Researcher: The target is a PadR family transcriptional regulator from Nocardioides, and the binder is a 72-residue minibinder.

Target sequence: TLSRMTGRDVGASRETLLMRGVLDMCVLAILEGEPLHAYGLVQRLQECGFSAVSYGTVYPLVTRLKKQGLVDQTLEESPSGPARNVLQVNRSGRTALRLWSEQWHRTTEITRRALSASQETRGNENHVS

Starting binder: SEHELAREMIEAIEASGGKFTMEEYVRTFVALHRRHDVSPDDFLVVVQAVLDEFPVPYDEDDREEFVDELAN

The predicted pose of the binder on its target:
Amino acid sequence: TLSRMTGRDVGASRETLLMRGVLDMCVLAILEGEPLHAYGLVQRLQECGFSAVSYGTVYPLVTRLKKQGLVDQTLEESPSGPARNVLQVNRSGRTALRLWSEQWHRTTEITRRALSASQETRGNENHVS
Amino acid sequence: SEHELAREMIEAIEASGGKFTMEEYVRTFVALHRRHDVSPDDFLVVVQAVLDEFPVPYDEDDREEFVDELAN
């Protein structure tokens, strides 16, 4: 029925929303691991499992992170090609990443507890003690 | 796709050694847009991203004129 179909549709749409909700944290984490030009950042996100991510998704996000003062852009000279702007997380960005990572972990723990309460309720109903 | 369009733009810039004139940017990016099924709005997003990655001519007025010409 509609309810079951809505649940499945919400599940697929939910995964997309969840991934979009953590994308900026993942960008900061990747850039903390190594400075990258924007094209390389897109490739690394795809390698992490964001297979639908493209320049059109990442460019507005990076622009926002720069405006928030979390990411710096520096011009790197190249002996074998044209100079290229490289993205790097700065001190404020590393602080944000740490806080966002802690919030994410707490969110997953809260969610896990709520899901366990459902399992615990079902277990208590079956328990004969 | 936007990603493939960006790749081809980057490859063209790298092949030129980063020495595009404004006329070369316009000609090249328009030709690439024609070969990819990307909306005009998405095309401009990709252009902005590529230009932020590879600073085109150091003259800020030239860059603004370039973006305006691609928008038209």

What does the site look like?

Modeller: The target's helices present Y39, Y55 and Y59, its loops add H37 and P82, and a strand supplies R84 and N85. The binder meets them mainly with helices 1 and 3. Every structure and binding verdict here comes from computation rather than experiment. Each mutant is compared with its parent, the best design so far.

Researcher: Does D52V, in helix 3, compromise recognition of the target?

Modeller: Yes, predicted recognition is compromised. The aspartate hydrogen-bonds to target Y59 and, through its backbone, to N85. Valine's side chain cannot hydrogen-bond, which may matter, but the mutant has no reliable pose to inspect.

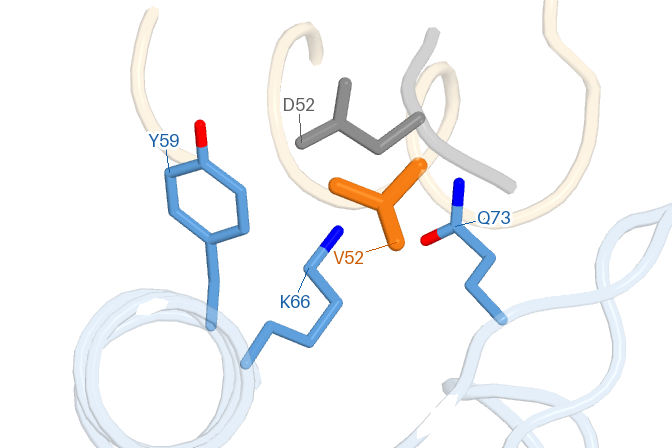
D52V near target Y59, K66 and Q73, with the old side chain gray, the new one orange and target residues blue. Here and below, any dashes link polar atoms that lie close in one sampled model; a bond that most other predictions lack is treated as absent in the text.

Researcher: What's the binding outcome of R7N, in helix 1?

Modeller: A predicted reduction. Arginine lies against target Y39, and asparagine is plausibly too short to cover that ring, though the mutant's placement is uncertain.

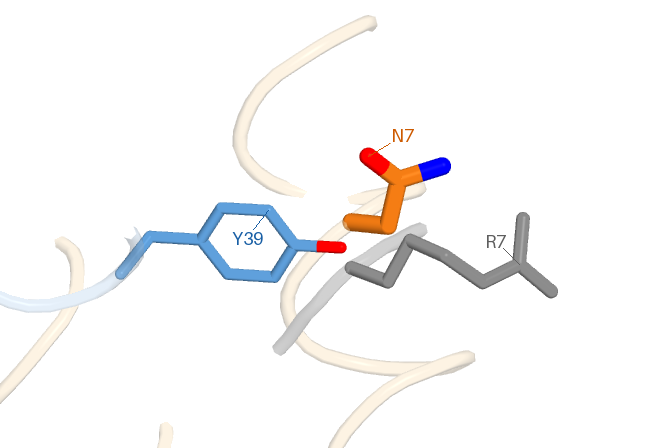
R7N beside target Y39.

Researcher: How does A49M, in helix 3, fare against the parent?

Modeller: It fares far better in the predictions. Alanine touches target Y55 and Y59; methionine keeps both and reaches A38. Its long, flexible, nonpolar side chain probably fills space that alanine leaves empty. Elsewhere, binder H3 gains target Q43, binder E2 shifts its hydrogen bonding to the backbone of target Y55, and binder E53 loses its bond to that tyrosine. This mutant becomes the parent.

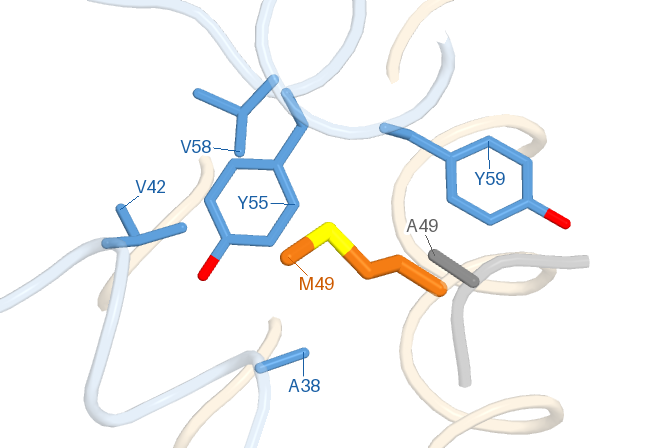
A49M among target A38, V42, Y55, V58 and Y59.

Researcher: Explain how V46I, also in helix 3, changes binding.

Modeller: It erodes predicted binding. Both side chains rest on target Y55, and binder V45 even gains target G56, so the contacts don't explain the drop.

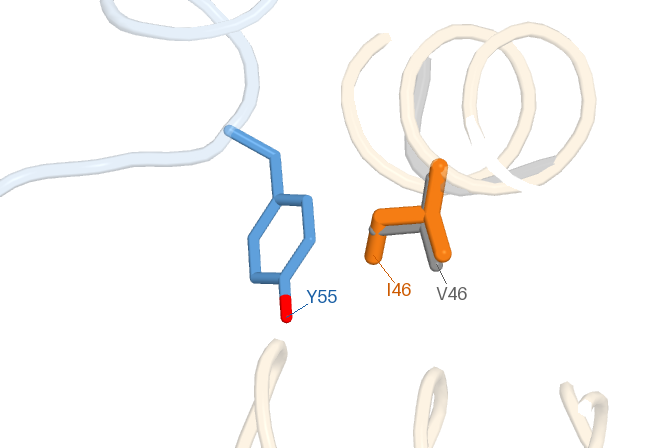
V46I beside target Y55.

Researcher: Is E14I, in helix 1, predicted to strengthen or weaken binding?

Modeller: Neither; predicted binding stays about the same. Glutamate's salt bridge to target R84 gives way to an isoleucine that only grazes P82 and R84, suggesting that this bridge is dispensable. The swap is not kept.

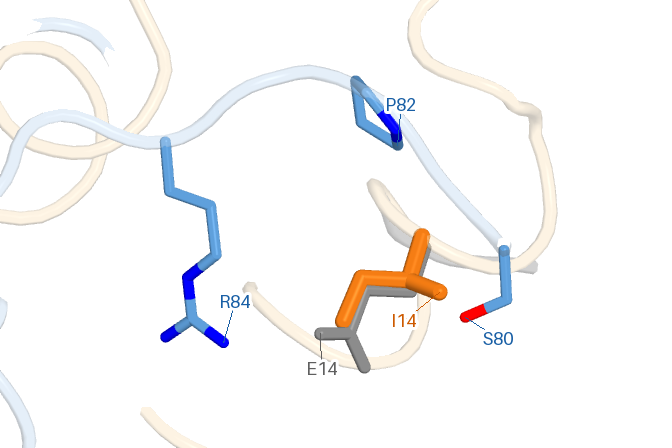
E14I near target S80, P82 and R84.

Researcher: What does H3D, early in helix 1, do to affinity?

Modeller: It sharply reduces predicted affinity. Histidine hydrogen-bonds to target Y39 and Y55 and nestles against V42, Q43 and Q46. Aspartate merely brushes S54 and Y55, and binder E2 and V45 lose hold of target Y55. A short, charged group seems a poor substitute for a ring that both packs and hydrogen-bonds.

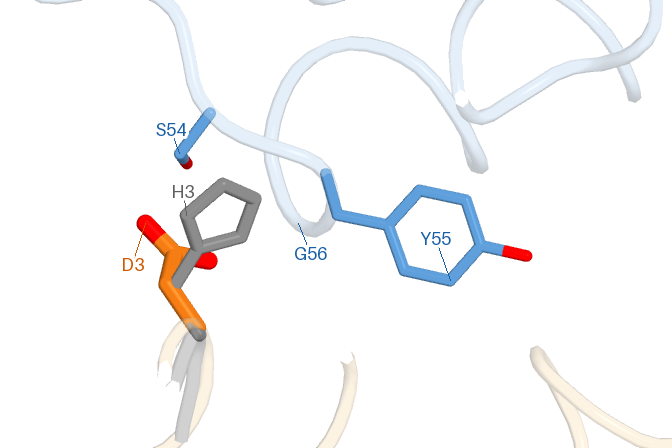
H3D near target S54, Y55 and G56, with the old binder laid onto the new pose.

Researcher: Does E2K+E14N+E53I, spanning helices 1 and 3, compromise recognition?

Modeller: Yes, predicted recognition suffers badly. Binder E53 forms a salt bridge with target R84 and hydrogen-bonds to H37 and the Y39 backbone. Isoleucine sits in the same place without those bonds. Binder K2 loses glutamate's grip on target Y55, while N14 trades a salt bridge to target R84 for a hydrogen bond. Losing both bridges may hurt, but no swap is isolated.

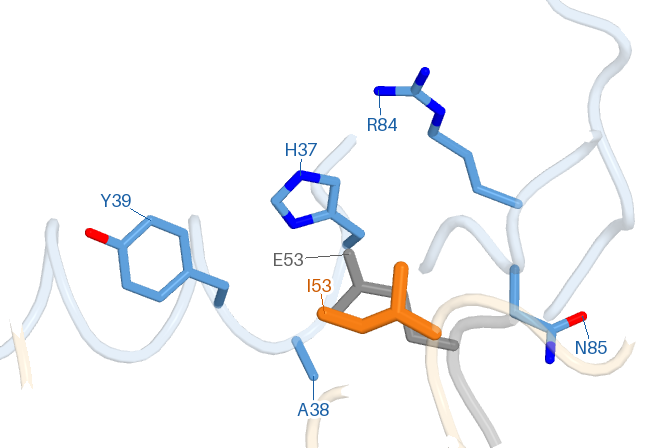
E53I among target H37, A38, Y39, R84 and N85.

Researcher: What's the binding outcome of H3P+T28I+V45I, in helices 1, 2 and 3 respectively?

Modeller: A large predicted reduction. Proline loses histidine's hydrogen bonds and only skims target Y39, Q46 and Y55. Binder position 28 has no stable contact either way, and position 45 shifts from target Y55 and Y59 to G56 and Y59. Given H3D, losing histidine is the likeliest cause, though the others may contribute.

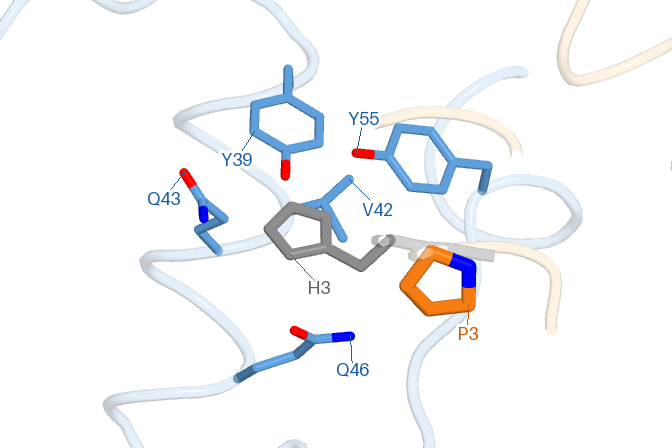
H3P near target Y39, V42, Q43, Q46 and Y55.

Researcher: How does E14I+V46I+P55G fare against the parent?

Modeller: It is predicted to fare better, and all three swaps carry forward. Binder I14 leans on target P82 instead of bridging to R84, and I46 stays on target Y55. In the loop after helix 3, glycine gives up most of proline's contact with target L75 and N85. Since E14I alone is neutral and V46I alone is worse, a more flexible loop may help the combination settle, but the contacts don't establish that.

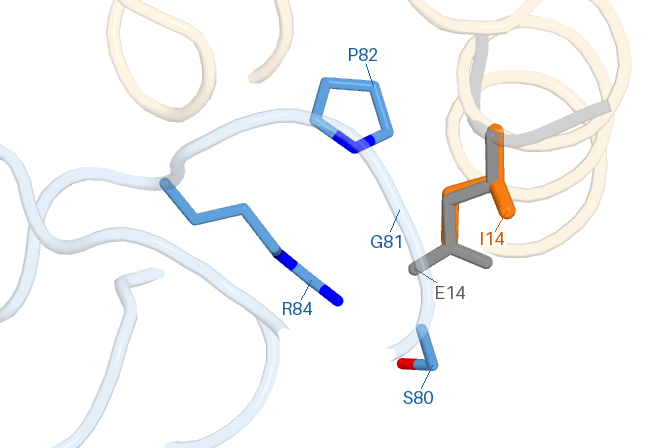
E14I beside target S80, G81, P82 and R84.

Researcher: Explain how the reversal I14E changes binding.

Modeller: It leaves predicted binding about as is. Contact with target P82 is exchanged for the R84 salt bridge, while binder E53 loses its hydrogen bond to target H37. The preceding gain apparently doesn't depend on I14, though the parent keeps it.

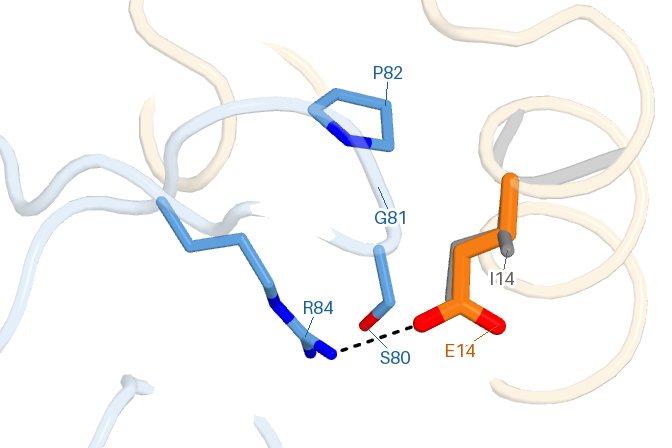
I14E beside target S80, G81, P82 and R84.

Researcher: Is E2D+G17V+E53Q predicted to strengthen or weaken binding?

Modeller: Predicted to weaken it greatly. Binder Q53 hydrogen-bonds to target H37 and R84, but lacks glutamate's salt bridge and its bonds to the A38 and Y39 backbone. The shorter binder D2 keeps only packing against target Y55, and loop position 17 hardly reaches target P82 either way. The charge at 53 probably matters, although its share is uncertain.

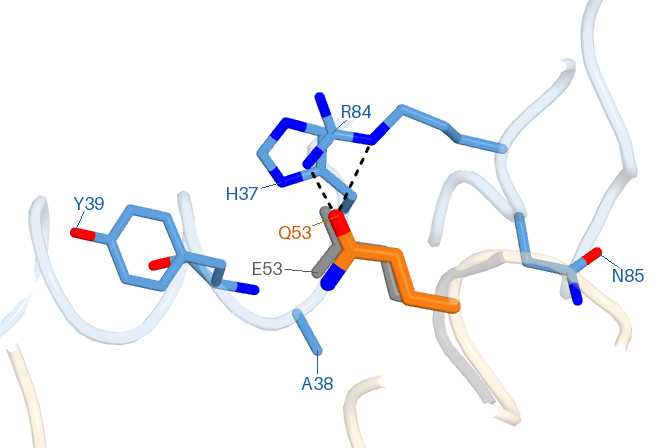
E53Q among target H37, A38, Y39, R84 and N85.

Researcher: What does H3N+I10L+K19S do to affinity?

Modeller: It reduces predicted affinity. Asparagine hydrogen-bonds to target Q43, Q46 and Y55 but loses histidine's contacts with Y39 and V42. Leucine in helix 1 meets target Y39 as isoleucine does, and loop position 19 has no lasting contact either way. Binder I14, V45 and E53 also shed contacts. Hydrogen bonding alone may not replace the histidine ring.

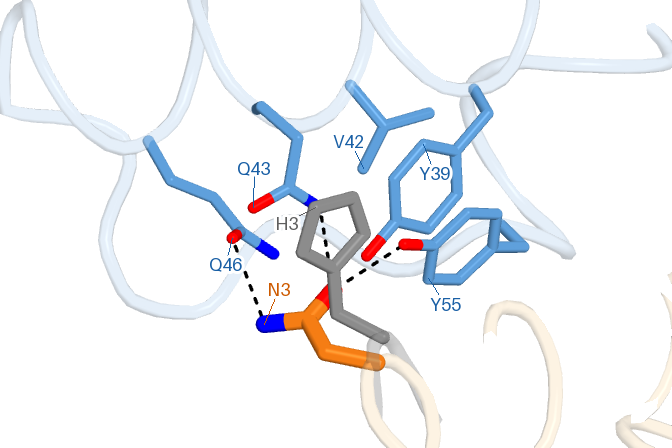
H3N among target Y39, V42, Q43, Q46 and Y55.

Researcher: Does A6R+V45S+E53Q compromise recognition?

Modeller: Yes, predicted recognition is severely compromised, and no dependable pose emerges. In the parent, A6 in helix 1 fits against target Y39 and Y55, and V45 covers target Y55, G56 and Y59. Arginine could crowd the tyrosines, serine offers less nonpolar surface, and glutamine removes the charge facing target R84. Any of these could contribute.

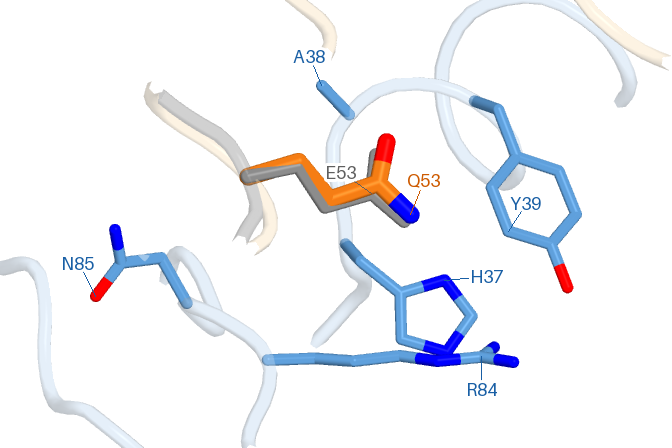
E53Q shown with target H37, A38, Y39, R84 and N85.

Researcher: What's the binding outcome of A6S+Q48L+M49L?

Modeller: A steep predicted reduction. Binder L49 keeps target Y55 and Y59 but misses A38, which methionine reaches. Serine retains target Y55 but loses Y39, and L48, in helix 3, leaves target Y59. Binder E2 and H3 lose contacts too. This fits a need for reach at 49, without singling that swap out.

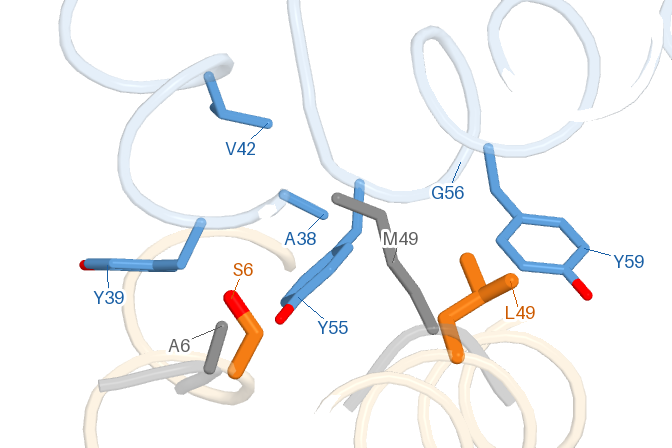
M49L and A6S near target A38, Y39, Y55 and Y59.

Researcher: How does E2R+R7F+I14Y, all in helix 1, fare against the parent?

Modeller: It is predicted to fare far worse. The parent's residues meet target S54 and Y55, Y39, and P82, respectively. A charge reversal and two bulky rings may disturb that face, but the mutant cannot be placed well enough to tell.

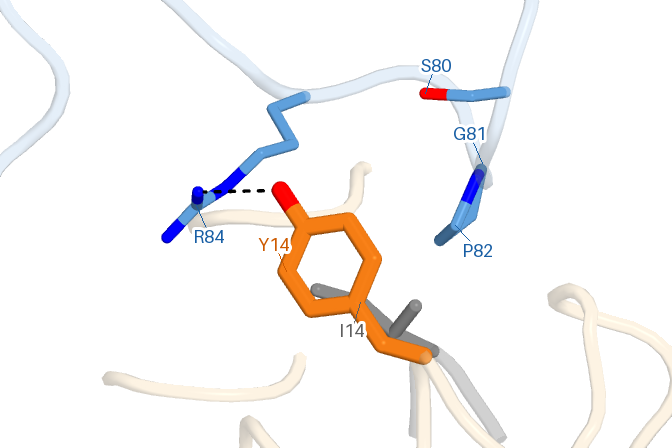
I14Y shown with target S80, G81, P82 and R84.

Researcher: Explain how H3D+I14E+V45D changes binding.

Modeller: It erodes predicted binding heavily. Binder D3 loses histidine's bonds to target Y39 and Y55, and D45 abandons valine's patch on target Y55, G56 and Y59, where burying a charge is probably costly. E14 regains its bridge to target R84. H3D is very damaging alone in an earlier parent, so the cost of V45D is unclear.

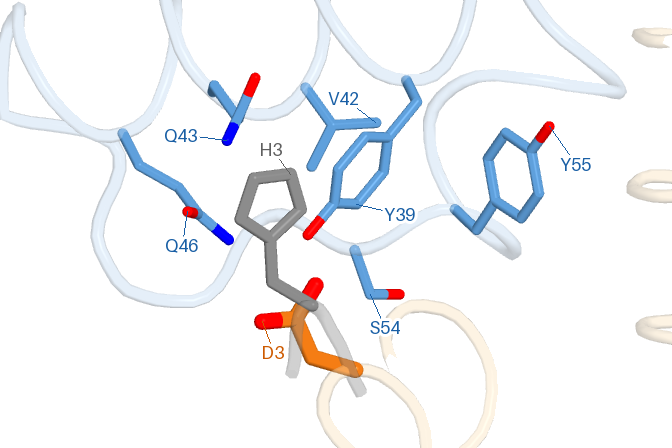
H3D near target Y39, V42, Q46, S54 and Y55.

Researcher: Is H3F+I46V+Q48L predicted to strengthen or weaken binding?

Modeller: Predicted to weaken it. Phenylalanine still lies against target V42, Q46 and Y55, but cannot make histidine's hydrogen bonds. Binder V46 and L48 keep target Y55 and Y59, respectively, while binder E53 loses its bond to target H37. A ring alone seems insufficient at position 3, although the other swaps cloud that inference.

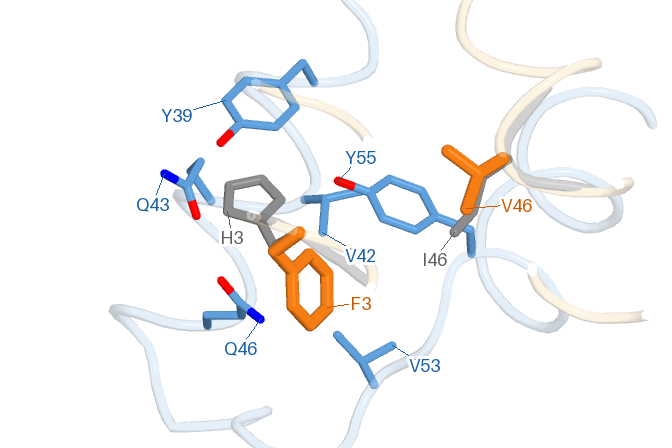
H3F and I46V near target Y39, V42, Q46 and Y55.

Researcher: What does E2K+I14R+F54Y do to affinity?

Modeller: It greatly reduces predicted affinity. Lysine touches target Y55 but loses glutamate's bond to its backbone. Arginine replaces isoleucine's contact with target P82 with a positive charge near R84, probably a repulsion. In helix 3, tyrosine keeps phenylalanine's contacts with target P82 and R84 and adds a hydrogen bond to R84, which does not rescue the combination.

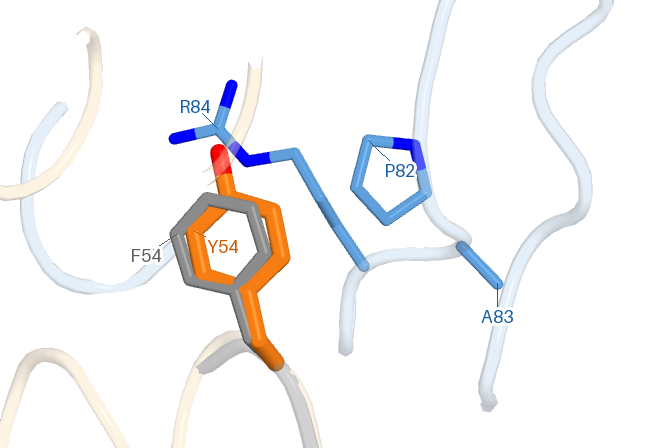
F54Y beside target P82, A83 and R84.

Researcher: Which design is best overall?

Modeller: The one carrying E14I+V46I+A49M+P55G. It is predicted to bind far better than the start, with a confidently modelled interface.

Final binder: SEHELAREMIEAIIASGGKFTMEEYVRTFVALHRRHDVSPDDFLVIVQMVLDEFGVPYDEDDREEFVDELAN

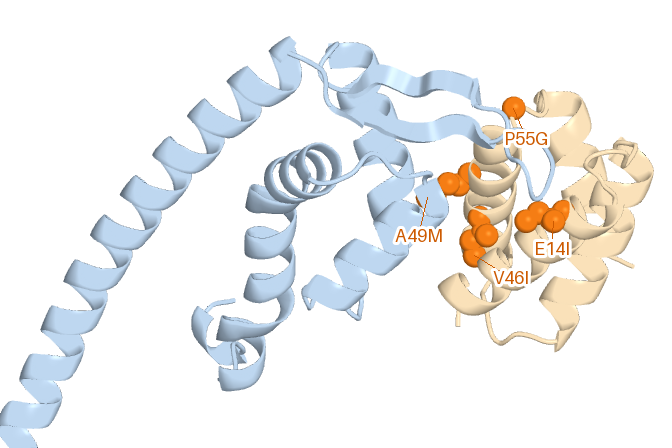
The final complex, with the target pale blue, the binder pale orange and side chains that differ from the start as orange spheres.

Researcher: What does this target want from a binder?

Modeller: The predictions favor nonpolar cover for its tyrosines, flanked by well-placed polar groups. The clearest preferences are binder M49, long enough to reach target A38 beside Y55 and Y59, and binder H3, whose ring both packs and hydrogen-bonds. Glutamate also appears favored at 53, facing target H37 and R84, and at 2, reaching the target Y55 backbone, though that evidence comes only from combined swaps.

Around these, the favored binder keeps a small A6, a long R7 and nonpolar I10 and V45 against the target's tyrosines. Its Q48 meets target Y59, its F54 meets target P82 and R84, and its D52 ends up salt-bridged to target K66. Position 14 accepts isoleucine or glutamate, while I46 appears in an improved design only alongside G55.

The predictions argue against replacing H3, shortening R7 or M49, or putting valine at 52. More tentatively, they disfavor neutralizing E53, making position 45 polar, and placing positive charge at 2, 6 or 14.